Side-chain changes in a minibinder against Immunity protein 35

The binder covered a surface of Immunity protein 35, from Burkholderiaceae, made largely of loops, where aromatic and aliphatic side chains lay beside glycines with accessible backbone. All structures and outcomes described here reflect a computational view of the interface, and none was measured in a laboratory.

Target sequence: MELTAEQAKEVAQRTITKAGWEGVDAVVVDKYTQEFDVGWVFYYQSARFLETGEFGLSLVGNAPIFVSRVGGYSAFISYLRPVVESIEAFRVCGNANA

Starting minibinder, 75 residues: PPLPYEYNREMLIRGLKYLKKAAEEGASVEELKKLLKNFPKETRDYIAEDVDFDDPEETREKIIERVEEVIEELQ

Computed backbone of the complex, before any changes:
């Protein structure tokens, strides 16, 4: 069954909450979401930074999250290479981090 | 805004420079710990490895040194 964009976003938000960012009120930033044939890439940021603009509150180097359209795959992906490379890795071998 | 890939790399370097500046200006251990939470876990763990947070001057010195190492690797 195919996910909708909203369902994929819910997966990303839960992933952010559970991993790596405990104690940081991080939220998906909708305007940066990238959609592909195989899924979506979500970006996120500190809610407090988004509200205030204070750089000392900004997440930095936070890895985006890929959520597959089908098959239930999701993962943090590299912030050190173009997203299209992670998308192609997923297409080829089912692993966005290959 | 720039492309997300380029934005994240530049933001990481900017964040590292911000942390270094705070340490150079004598930021408290509590303030430095708050800034560290804005970094990915792998980066935080590297910068804070074996830091004695009960020693503020050592904390600042180690943070500065390790931030400089990470920036060098990214450039």
């Amino acid at each position: 069954m195919e996910l909708t964009a909203e369902q994929a976003k819910e997966v990303a938000q839960r992933t952010i909450t559970k991993a790596g960012w405990e104690g940081v009120d991080a939220v998906v930033v909708d305007k940066y979401t990238q959609e592909f044939d195989v899924g979506w890439v979500f970006y996120y940021q500190s809610a407090r930074f988004l509200e205030t603009g204070e750089f000392g509150l900004s997440l930095v180097g936070n890895a985006p999250i890929f959520v597959s359209r089908v098959g239930g795959y999701s993962a943090f992906i590299s912030y050190l290479r173009p997203v299209v490379e992670s998308i192609e890795a997923f297409r080829v071998c089912g692993n966005a981090n290959a | 805004p720039p492309l997300p890939y380029e934005y994240n790399r530049e933001m990481l370097i900017r964040g590292l420079k911000y942390l270094k500046k705070a340490a150079e200006e004598g930021a408290s251990v509590e303030e430095l710990k708050k800034l560290l939470k804005n970094f990915p876990k792998e980066t935080r763990d590297y910068i804070a490895e074996d830091v004695d947070f009960d020693d503020p001057e050592e904390t600042r010195e180690k943070i500065i040194e390790r931030v400089e190492e990470v920036i060098e690797e990214l450039q």

At the start, the binder's first helix lay across target Phe55, Val60, Gly61 and Tyr79. Its second helix and the following loop ran along target Gly56 to Gly61. Each design was made from, and compared with, the best one so far, called the reference.

With Asn8→Thr/Arg9→Tyr, the predicted interface was likely better than that of the starting reference. In the first helix, Thr8 kept the asparagine's contact with target Tyr79 and added Gly61, while Tyr9 rested on target Leu80, which the arginine had only grazed. An aromatic ring plausibly suited that leucine better than a charged side chain, although neither change was tested alone. Some contacts of binder Tyr5, Leu12 and Arg44 were lost. Both changes were carried forward.

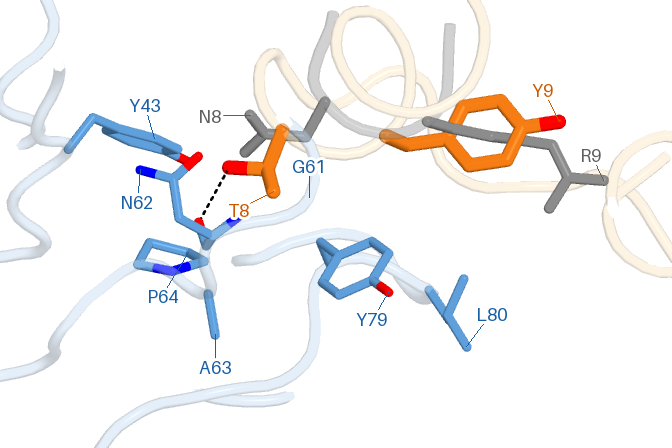
Asn8→Thr/Arg9→Tyr, with old side chains in gray, new ones in orange and target residues, including Gly61, Tyr79 and Leu80, in blue. Only one of the repeated predictions is pictured each time, with dashes for its possible hydrogen bonds; some don't hold up in repeat predictions, and the text doesn't count them.

The design Lys37→Arg/Phe39→Ala gave a large loss of predicted affinity. Position 37, in the second helix, only brushed target Trp21 and Glu22 with either side chain. In the following loop, Phe39 had leaned on target Val60, which alanine scarcely reached. Removal of this hydrophobic bulk seemed the likelier cause, and neither change was kept.

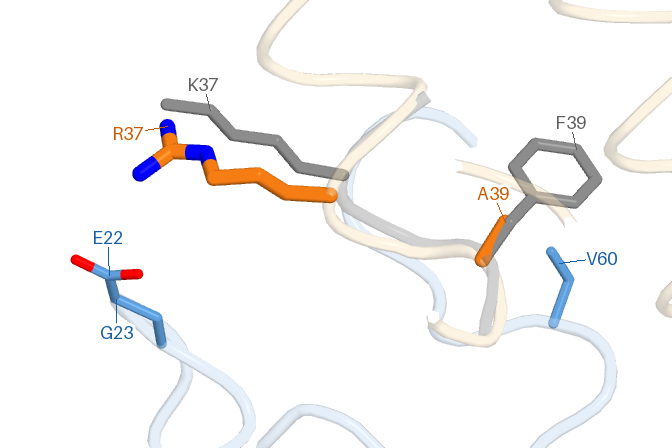
Lys37→Arg/Phe39→Ala near target Glu22, Gly23 and Val60.

With Glu6→Ser/Arg14→Leu, modelled binding stayed about where it was. In the N-terminal loop, Ser6 exchanged the glutamate's hydrogen bond to the backbone of target Val83 for contact with Tyr43. In the first helix, Leu14 met target Phe55 as the arginine had, suggesting that this contact did not need a charge. The reference was retained.

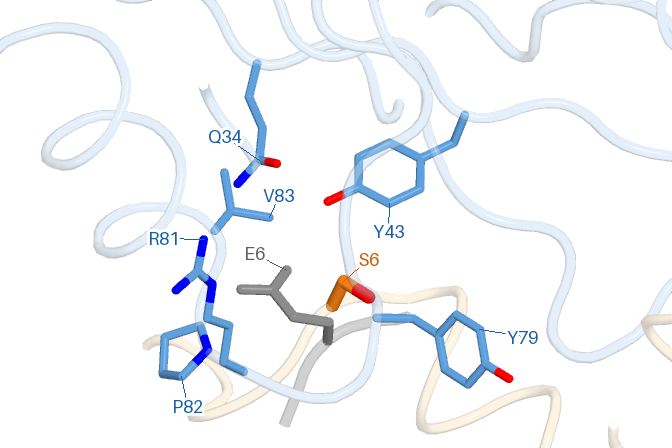
Glu6→Ser with target Tyr43, Tyr79 and Val83.

Introducing Tyr7→Phe/Phe39→Tyr led to looser predicted binding, and the pair was dropped. Tyr7, in the first helix, had lain against target Tyr32, whereas phenylalanine held no stable contact. Tyr39 still covered target Val60. The contacts pointed to the missing hydroxyl at position 7, which may have helped to position the ring, but a cost at position 39 was not excluded.

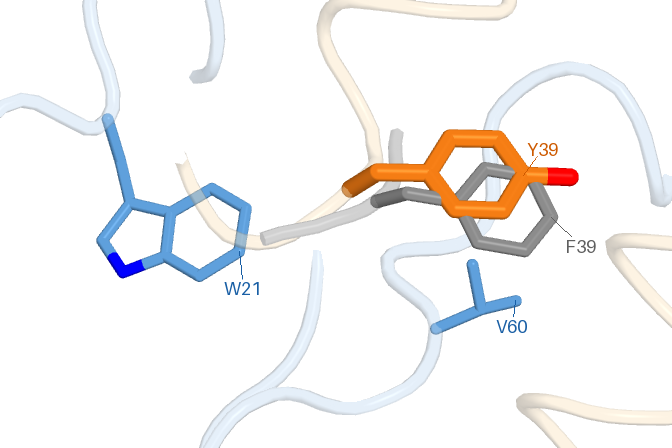
Phe39→Tyr beside target Trp21 and Val60.

Pro4→Trp/Phe39→Tyr had a roughly neutral influence on computed binding. In the N-terminal loop, the proline had touched target Leu80; tryptophan instead spread over target Tyr43, Pro64 and Tyr79 and hydrogen-bonded to Tyr43. Tyr39 stayed on target Val60, while binder Leu12 lost target Tyr79. The added contacts brought no net benefit, and the reference stood.

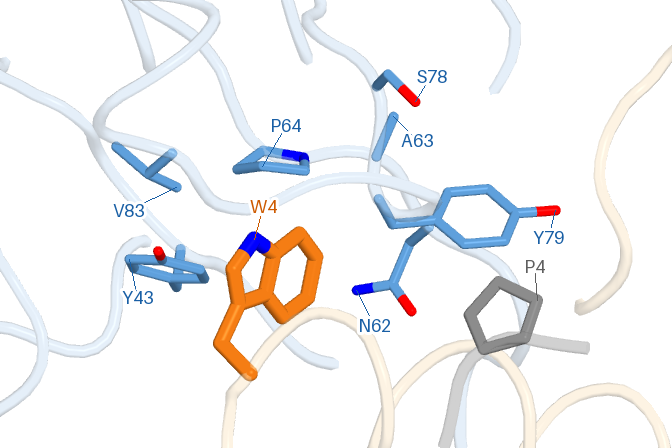
Pro4→Trp near target Tyr43, Pro64 and Tyr79, with the old binder laid onto the new pose.

Applied to this binder, Thr8→Arg/Arg14→Trp was predicted to be strongly detrimental. Thr8 had sat against target Gly61 and Tyr79, and Arg14 against target Phe55, but the altered binder could not be placed reliably, so its contacts were unknown. A long, charged arginine may have fitted poorly where threonine approached the target backbone, though the bulky tryptophan could also have been responsible. Both were discarded.

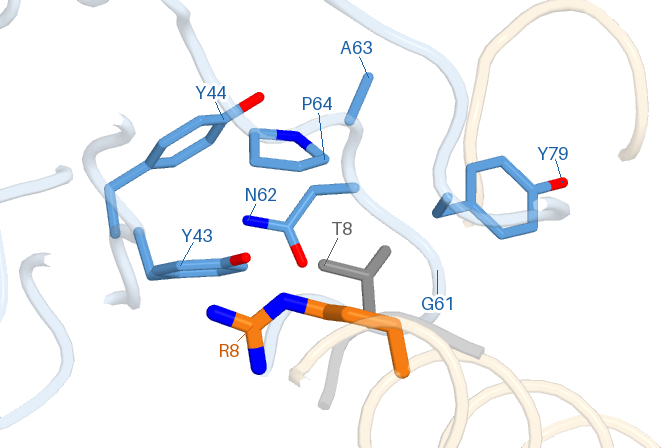
Thr8→Arg among target Tyr43, Gly61, Asn62 and Tyr79.

The modelled interface of Thr8→Tyr/Met11→Tyr was likely worse than that of the reference, which was kept. Tyr8 retained target Gly61 and Tyr79 and reached Leu80, but Tyr11, a helical turn away, only skimmed target Phe55, where methionine had packed. The binder shifted, and its Leu12 left target Gly61 and Tyr79. The larger rings may have kept the first helix from seating as before.

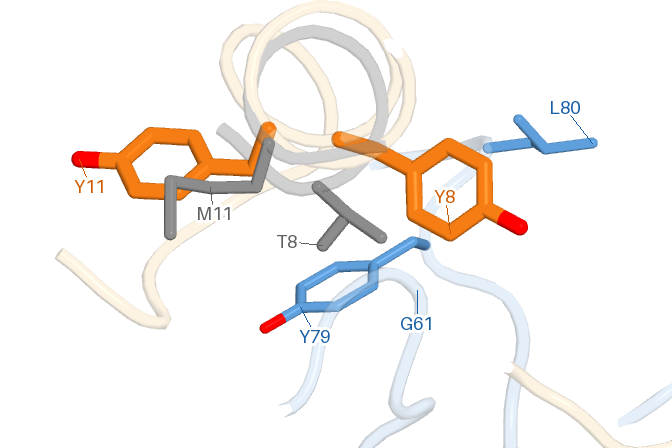
Thr8→Tyr/Met11→Tyr with target Gly61, Tyr79 and Leu80, the old binder superimposed on the new pose.

Tyr18→Asn/Phe39→Tyr brought a loss of predicted affinity and was not adopted. Tyr18, in the first helix, had spanned target Phe55 and Gly56, whereas the shorter asparagine reached only Phe55. Tyr39 again preserved contact with target Val60. A flat ring can lie closely over a glycine, and losing that cover was a plausible cause.

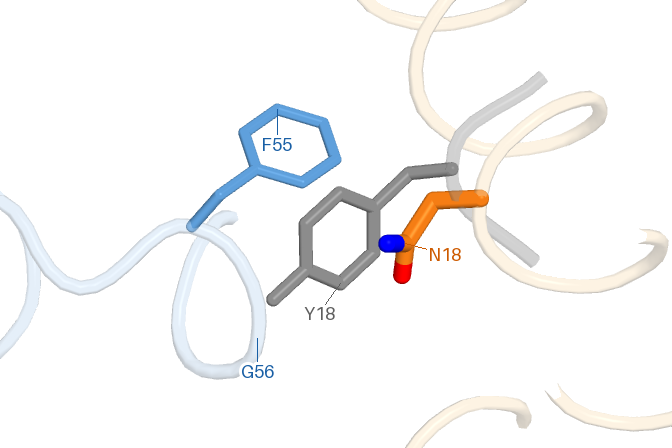
Tyr18→Asn beside target Phe55 and Gly56.

With Tyr7→Ile/Phe39→Leu, computed binding went down. Ile7 lost the tyrosine's hold on target Tyr32, and Leu39 made only glancing contact with target Trp21 and Val60, where phenylalanine had rested on Val60. Hydrophobic character alone apparently did not replace the reach and shape of the rings, although the cost could not be divided between them. Neither change was retained.

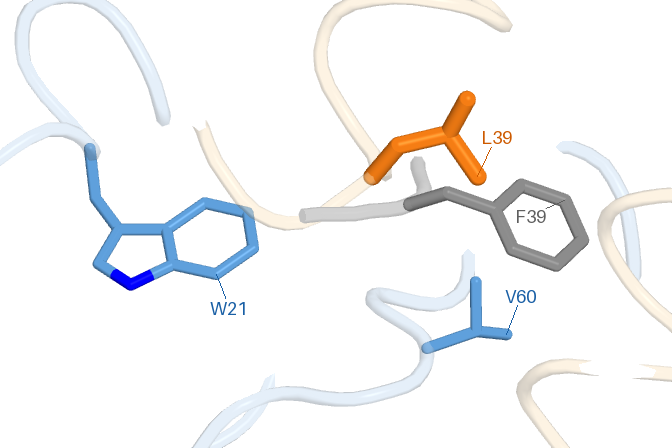
Phe39→Leu near target Trp21 and Val60.

When Met11→Thr/Tyr18→Val was introduced, predicted binding loosened. Thr11 gave up target Phe55 for contact with Val60 and a hydrogen bond to the Gly61 backbone. Val18 kept target Phe55 but lost Gly56, as did binder Leu35 lose Gly56. The new hydrogen bond seemingly did not offset thinner coverage of this patch, and β-branched residues also tend to suit helices poorly. The reference was unchanged.

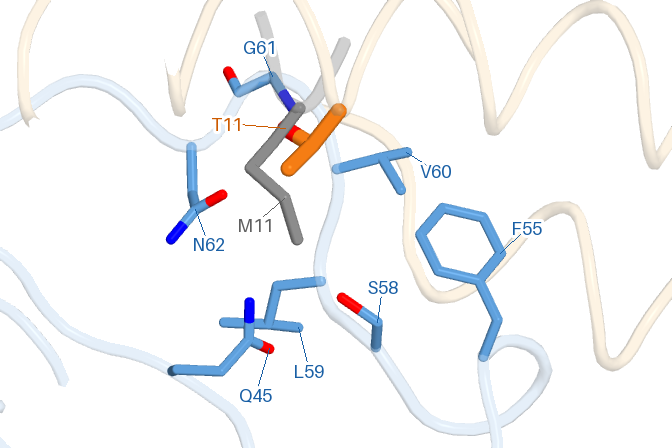
Met11→Thr with target Phe55, Val60 and Gly61.

Tyr9→Arg/Tyr18→Phe disfavored modelled binding and was set aside. Restoring arginine at position 9 reduced the packing on target Leu80 to a light touch, whereas Phe18 still covered target Phe55 and Gly56. This supported a role for the Tyr9 ring, without ruling out one for the Tyr18 hydroxyl.

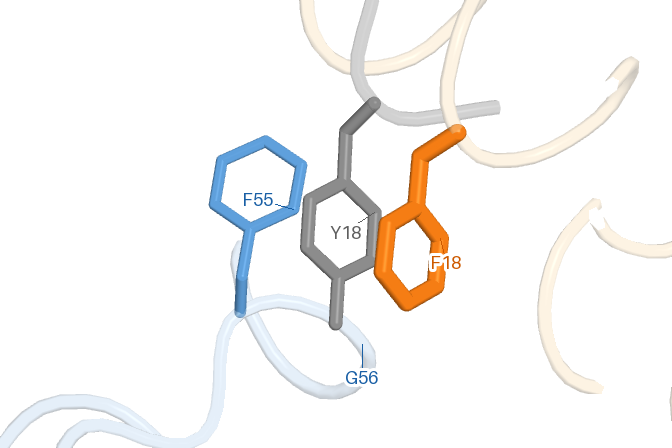
Tyr18→Phe next to target Phe55 and Gly56.

Tyr7→Ile/Leu35→Asp was predicted to be very harmful to binding. Ile7 again failed to hold target Tyr32, and Asp35, in the second helix, hardly reached target Gly56, against which leucine had rested. The loss exceeded that of the earlier Ile7 design, perhaps because a carboxylate is costly to shield from water at a site suited to leucine. The design was dropped.

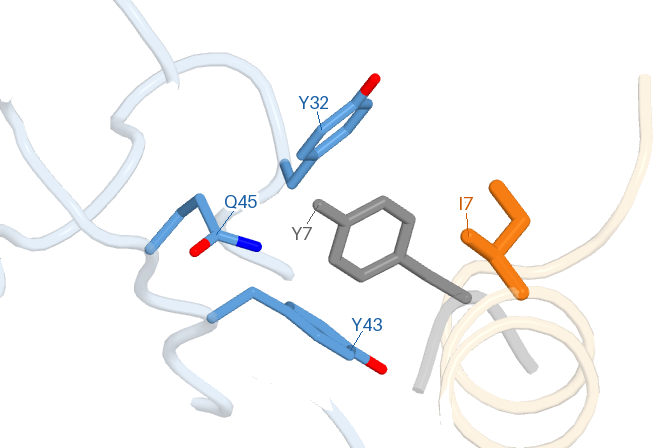
Tyr7→Ile with target Tyr32, Tyr43 and Gln45.

For Glu6→Asn/Glu61→Arg, the predicted interface was likely better than that of the reference. Asn6 replaced the hydrogen bond to the backbone of target Val83 with one to the backbone of Tyr79, and nestled against target Tyr43 and Tyr79. Binder Met11 gained target Phe49 and Val60, and binder Asn38 bonded to the backbone of target Ser58. Binder position 61, in the fourth helix, had no lasting target contact before or after, so Asn6 was the likelier contributor, though an effect of the charge reversal remained possible. Both changes entered the reference.

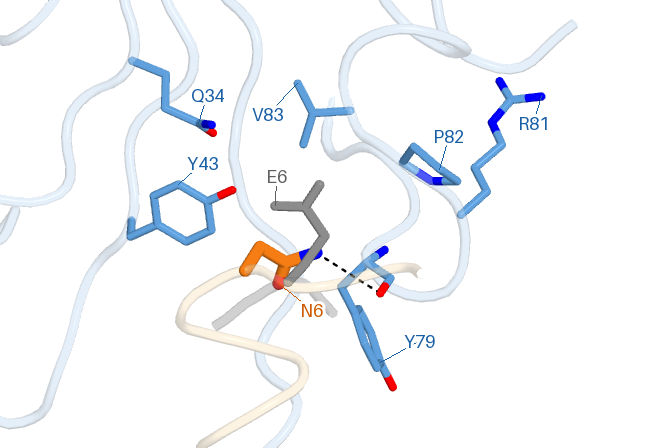
Glu6→Asn among target Tyr43, Tyr79 and Val83.

Leu3→Pro/Pro40→Ala gave approximate parity in predicted affinity. Neither residue at position 3, in the N-terminal loop, engaged the target steadily. Ala40, in the loop after the second helix, kept the proline's contact with target Gly61 and added a backbone-to-backbone hydrogen bond with Val60. This may have been offset by binder Met11 losing target Val60 and binder Asn38 losing its bond to target Ser58. The changes were not kept.

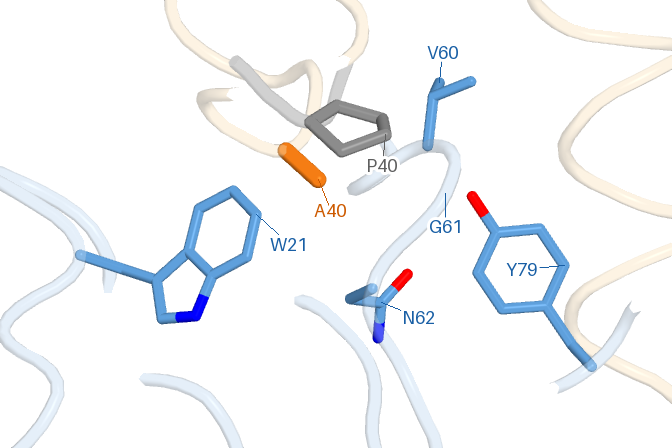
Pro40→Ala near target Val60 and Gly61.

With Tyr7→Ile/Tyr18→Lys, expected binding fell sharply. In the current reference, Tyr7 lay against target Tyr32 and Tyr43 and hydrogen-bonded to Gln45; isoleucine kept the packing but could not make the bond. Lys18 retained target Phe55, but both it and binder Leu35 lost target Gly56. Either missing tyrosine could have accounted for the decline, and the reference kept both.

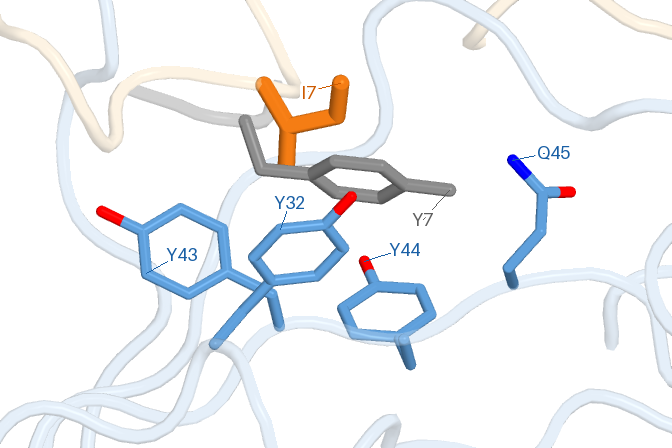
Tyr7→Ile beside target Tyr32, Tyr43, Tyr44 and Gln45.

Introducing Pro2→Leu/Leu3→Pro left predicted binding about steady. Pro2 had only brushed target Pro82, and neither new residue settled on the target, consistent with a minor role for the tip of the chain. The reference remained in place.

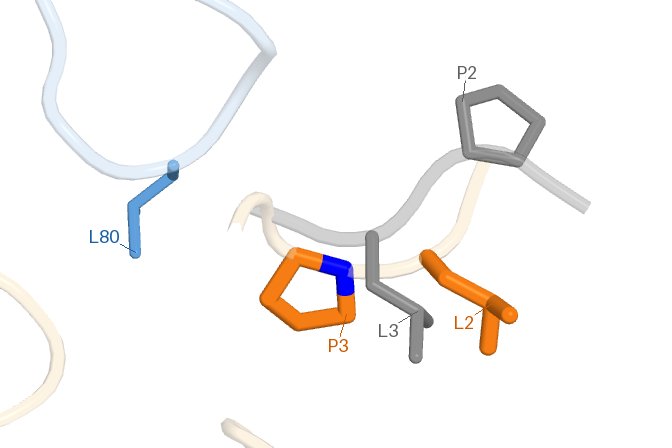
Pro2→Leu/Leu3→Pro with target Leu80, the old binder overlaid on the new pose.

Leu3→Pro/Glu42→Gly had little influence on modelled binding and was not carried forward. Neither position made persistent contact with the target, before or after. Glycine often destabilizes helices, but any such cost at position 42, in the third helix, did not show in the outcome.

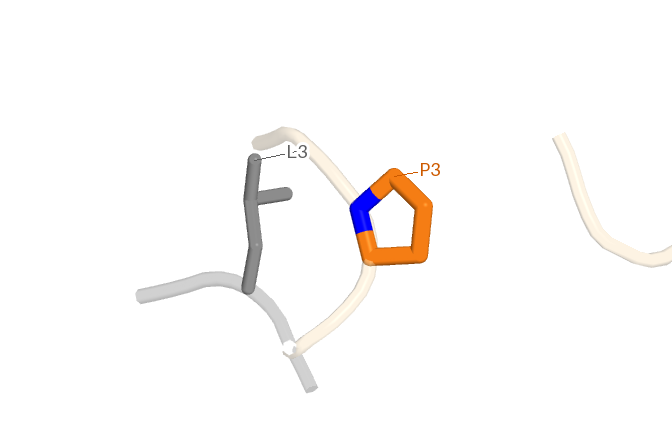
Leu3→Pro, with no target residue near enough to be drawn.

Leu3→Pro/Ile71→Leu was predicted to be essentially neutral for binding. Unlike the leucine it replaced, Pro3 here touched target Tyr32, a contact absent from the other Pro3 designs and probably incidental. Position 71, in the fourth helix, stayed out of the interface. The reference was again retained.

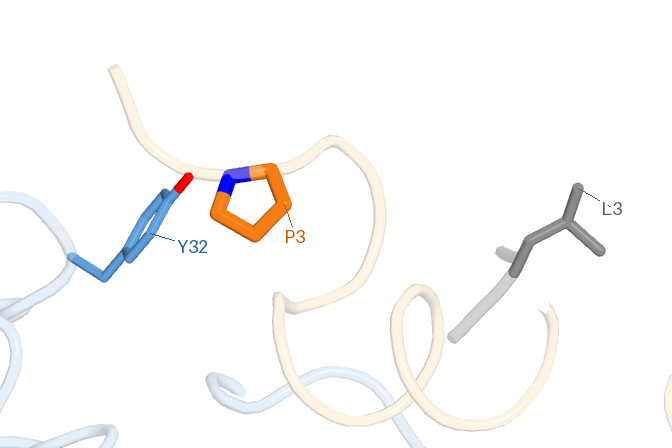
Leu3→Pro near target Tyr32, with the old binder laid onto the new pose.

The computed interface of Leu3→Met/Pro40→Arg was likely far worse than that of the reference. Met3, like leucine, found no stable partner. Arg40 kept target Gly61, added a backbone hydrogen bond with Val60, and both packed against and hydrogen-bonded to target Tyr79. Binder Met11 and Asn38 lost the same interactions as in the neutral Ala40 design, so the contacts did not explain the size of the loss. Confining a large charged group there may have been costly. The pair was rejected.

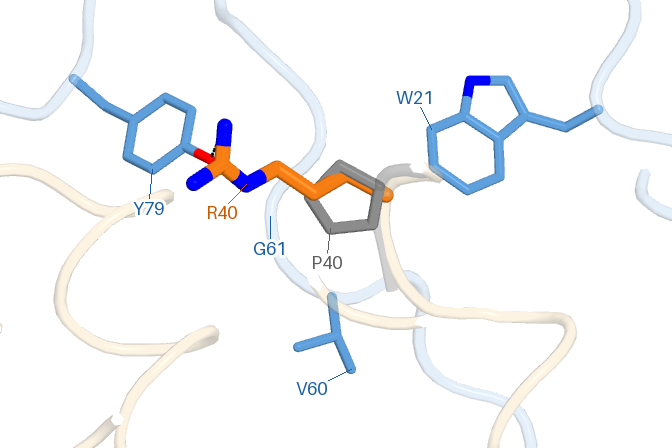
Pro40→Arg with target Trp21, Val60, Gly61 and Tyr79.

The best design overall carried Glu6→Asn/Asn8→Thr/Arg9→Tyr/Glu61→Arg. It was predicted to bind far better than the starting design, and its interface was modelled with confidence.

Final sequence: PPLPYNYTYEMLIRGLKYLKKAAEEGASVEELKKLLKNFPKETRDYIAEDVDFDDPEETRRKIIERVEEVIEELQ

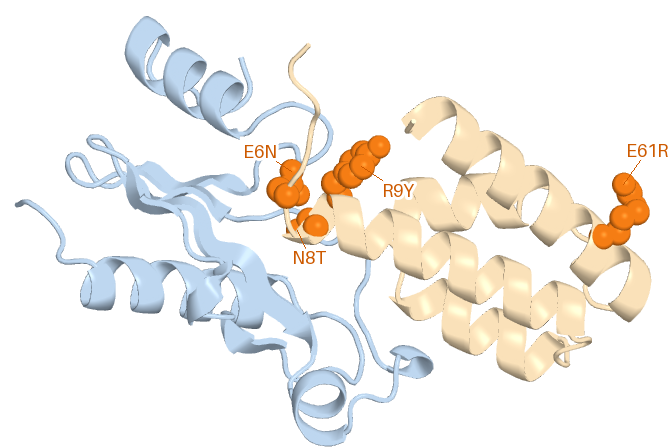
The whole final complex, with the target in pale blue, the binder in pale orange and side chains that differ from the start as orange spheres.

Because changes came in pairs, preferences at single positions remained inferences. The predictions favored compact polar residues at binder positions 6 and 8, where they could pack closely and bond to target backbone: Asn6 to Tyr79, and Thr8 to Asn62, amid target Tyr43, Gly61, Pro64 and Tyr79. They favored tyrosine at binder position 7, against target Tyr32, Tyr43 and Gln45; at 9, on target Leu80; and at 18, across target Phe55 and Gly56. Between these, the flexible, nonpolar Met11 covered target Phe49, Phe55 and Val60, and Leu12 met target Gly61 and Tyr79. The rest of the interface followed the target loop from Gly56 to Gly61, with binder Leu35, Phe39 and Pro40 supplying nonpolar packing and Asn38 supplying hydrogen bonds to its backbone.

Binder positions 2, 3, 42 and 71 tolerated changes without predicted benefit, as did leucine at 14 and alanine at 40. The predictions disfavored designs that put bulky residues at 8, replaced Met11 or the tyrosines at 7, 9 and 18, removed the ring at 39, or brought charge to 35 or 40. What they favored on this target was small hydrogen-bonding side chains close to its backbone, with aromatic and aliphatic cover kept intact around them.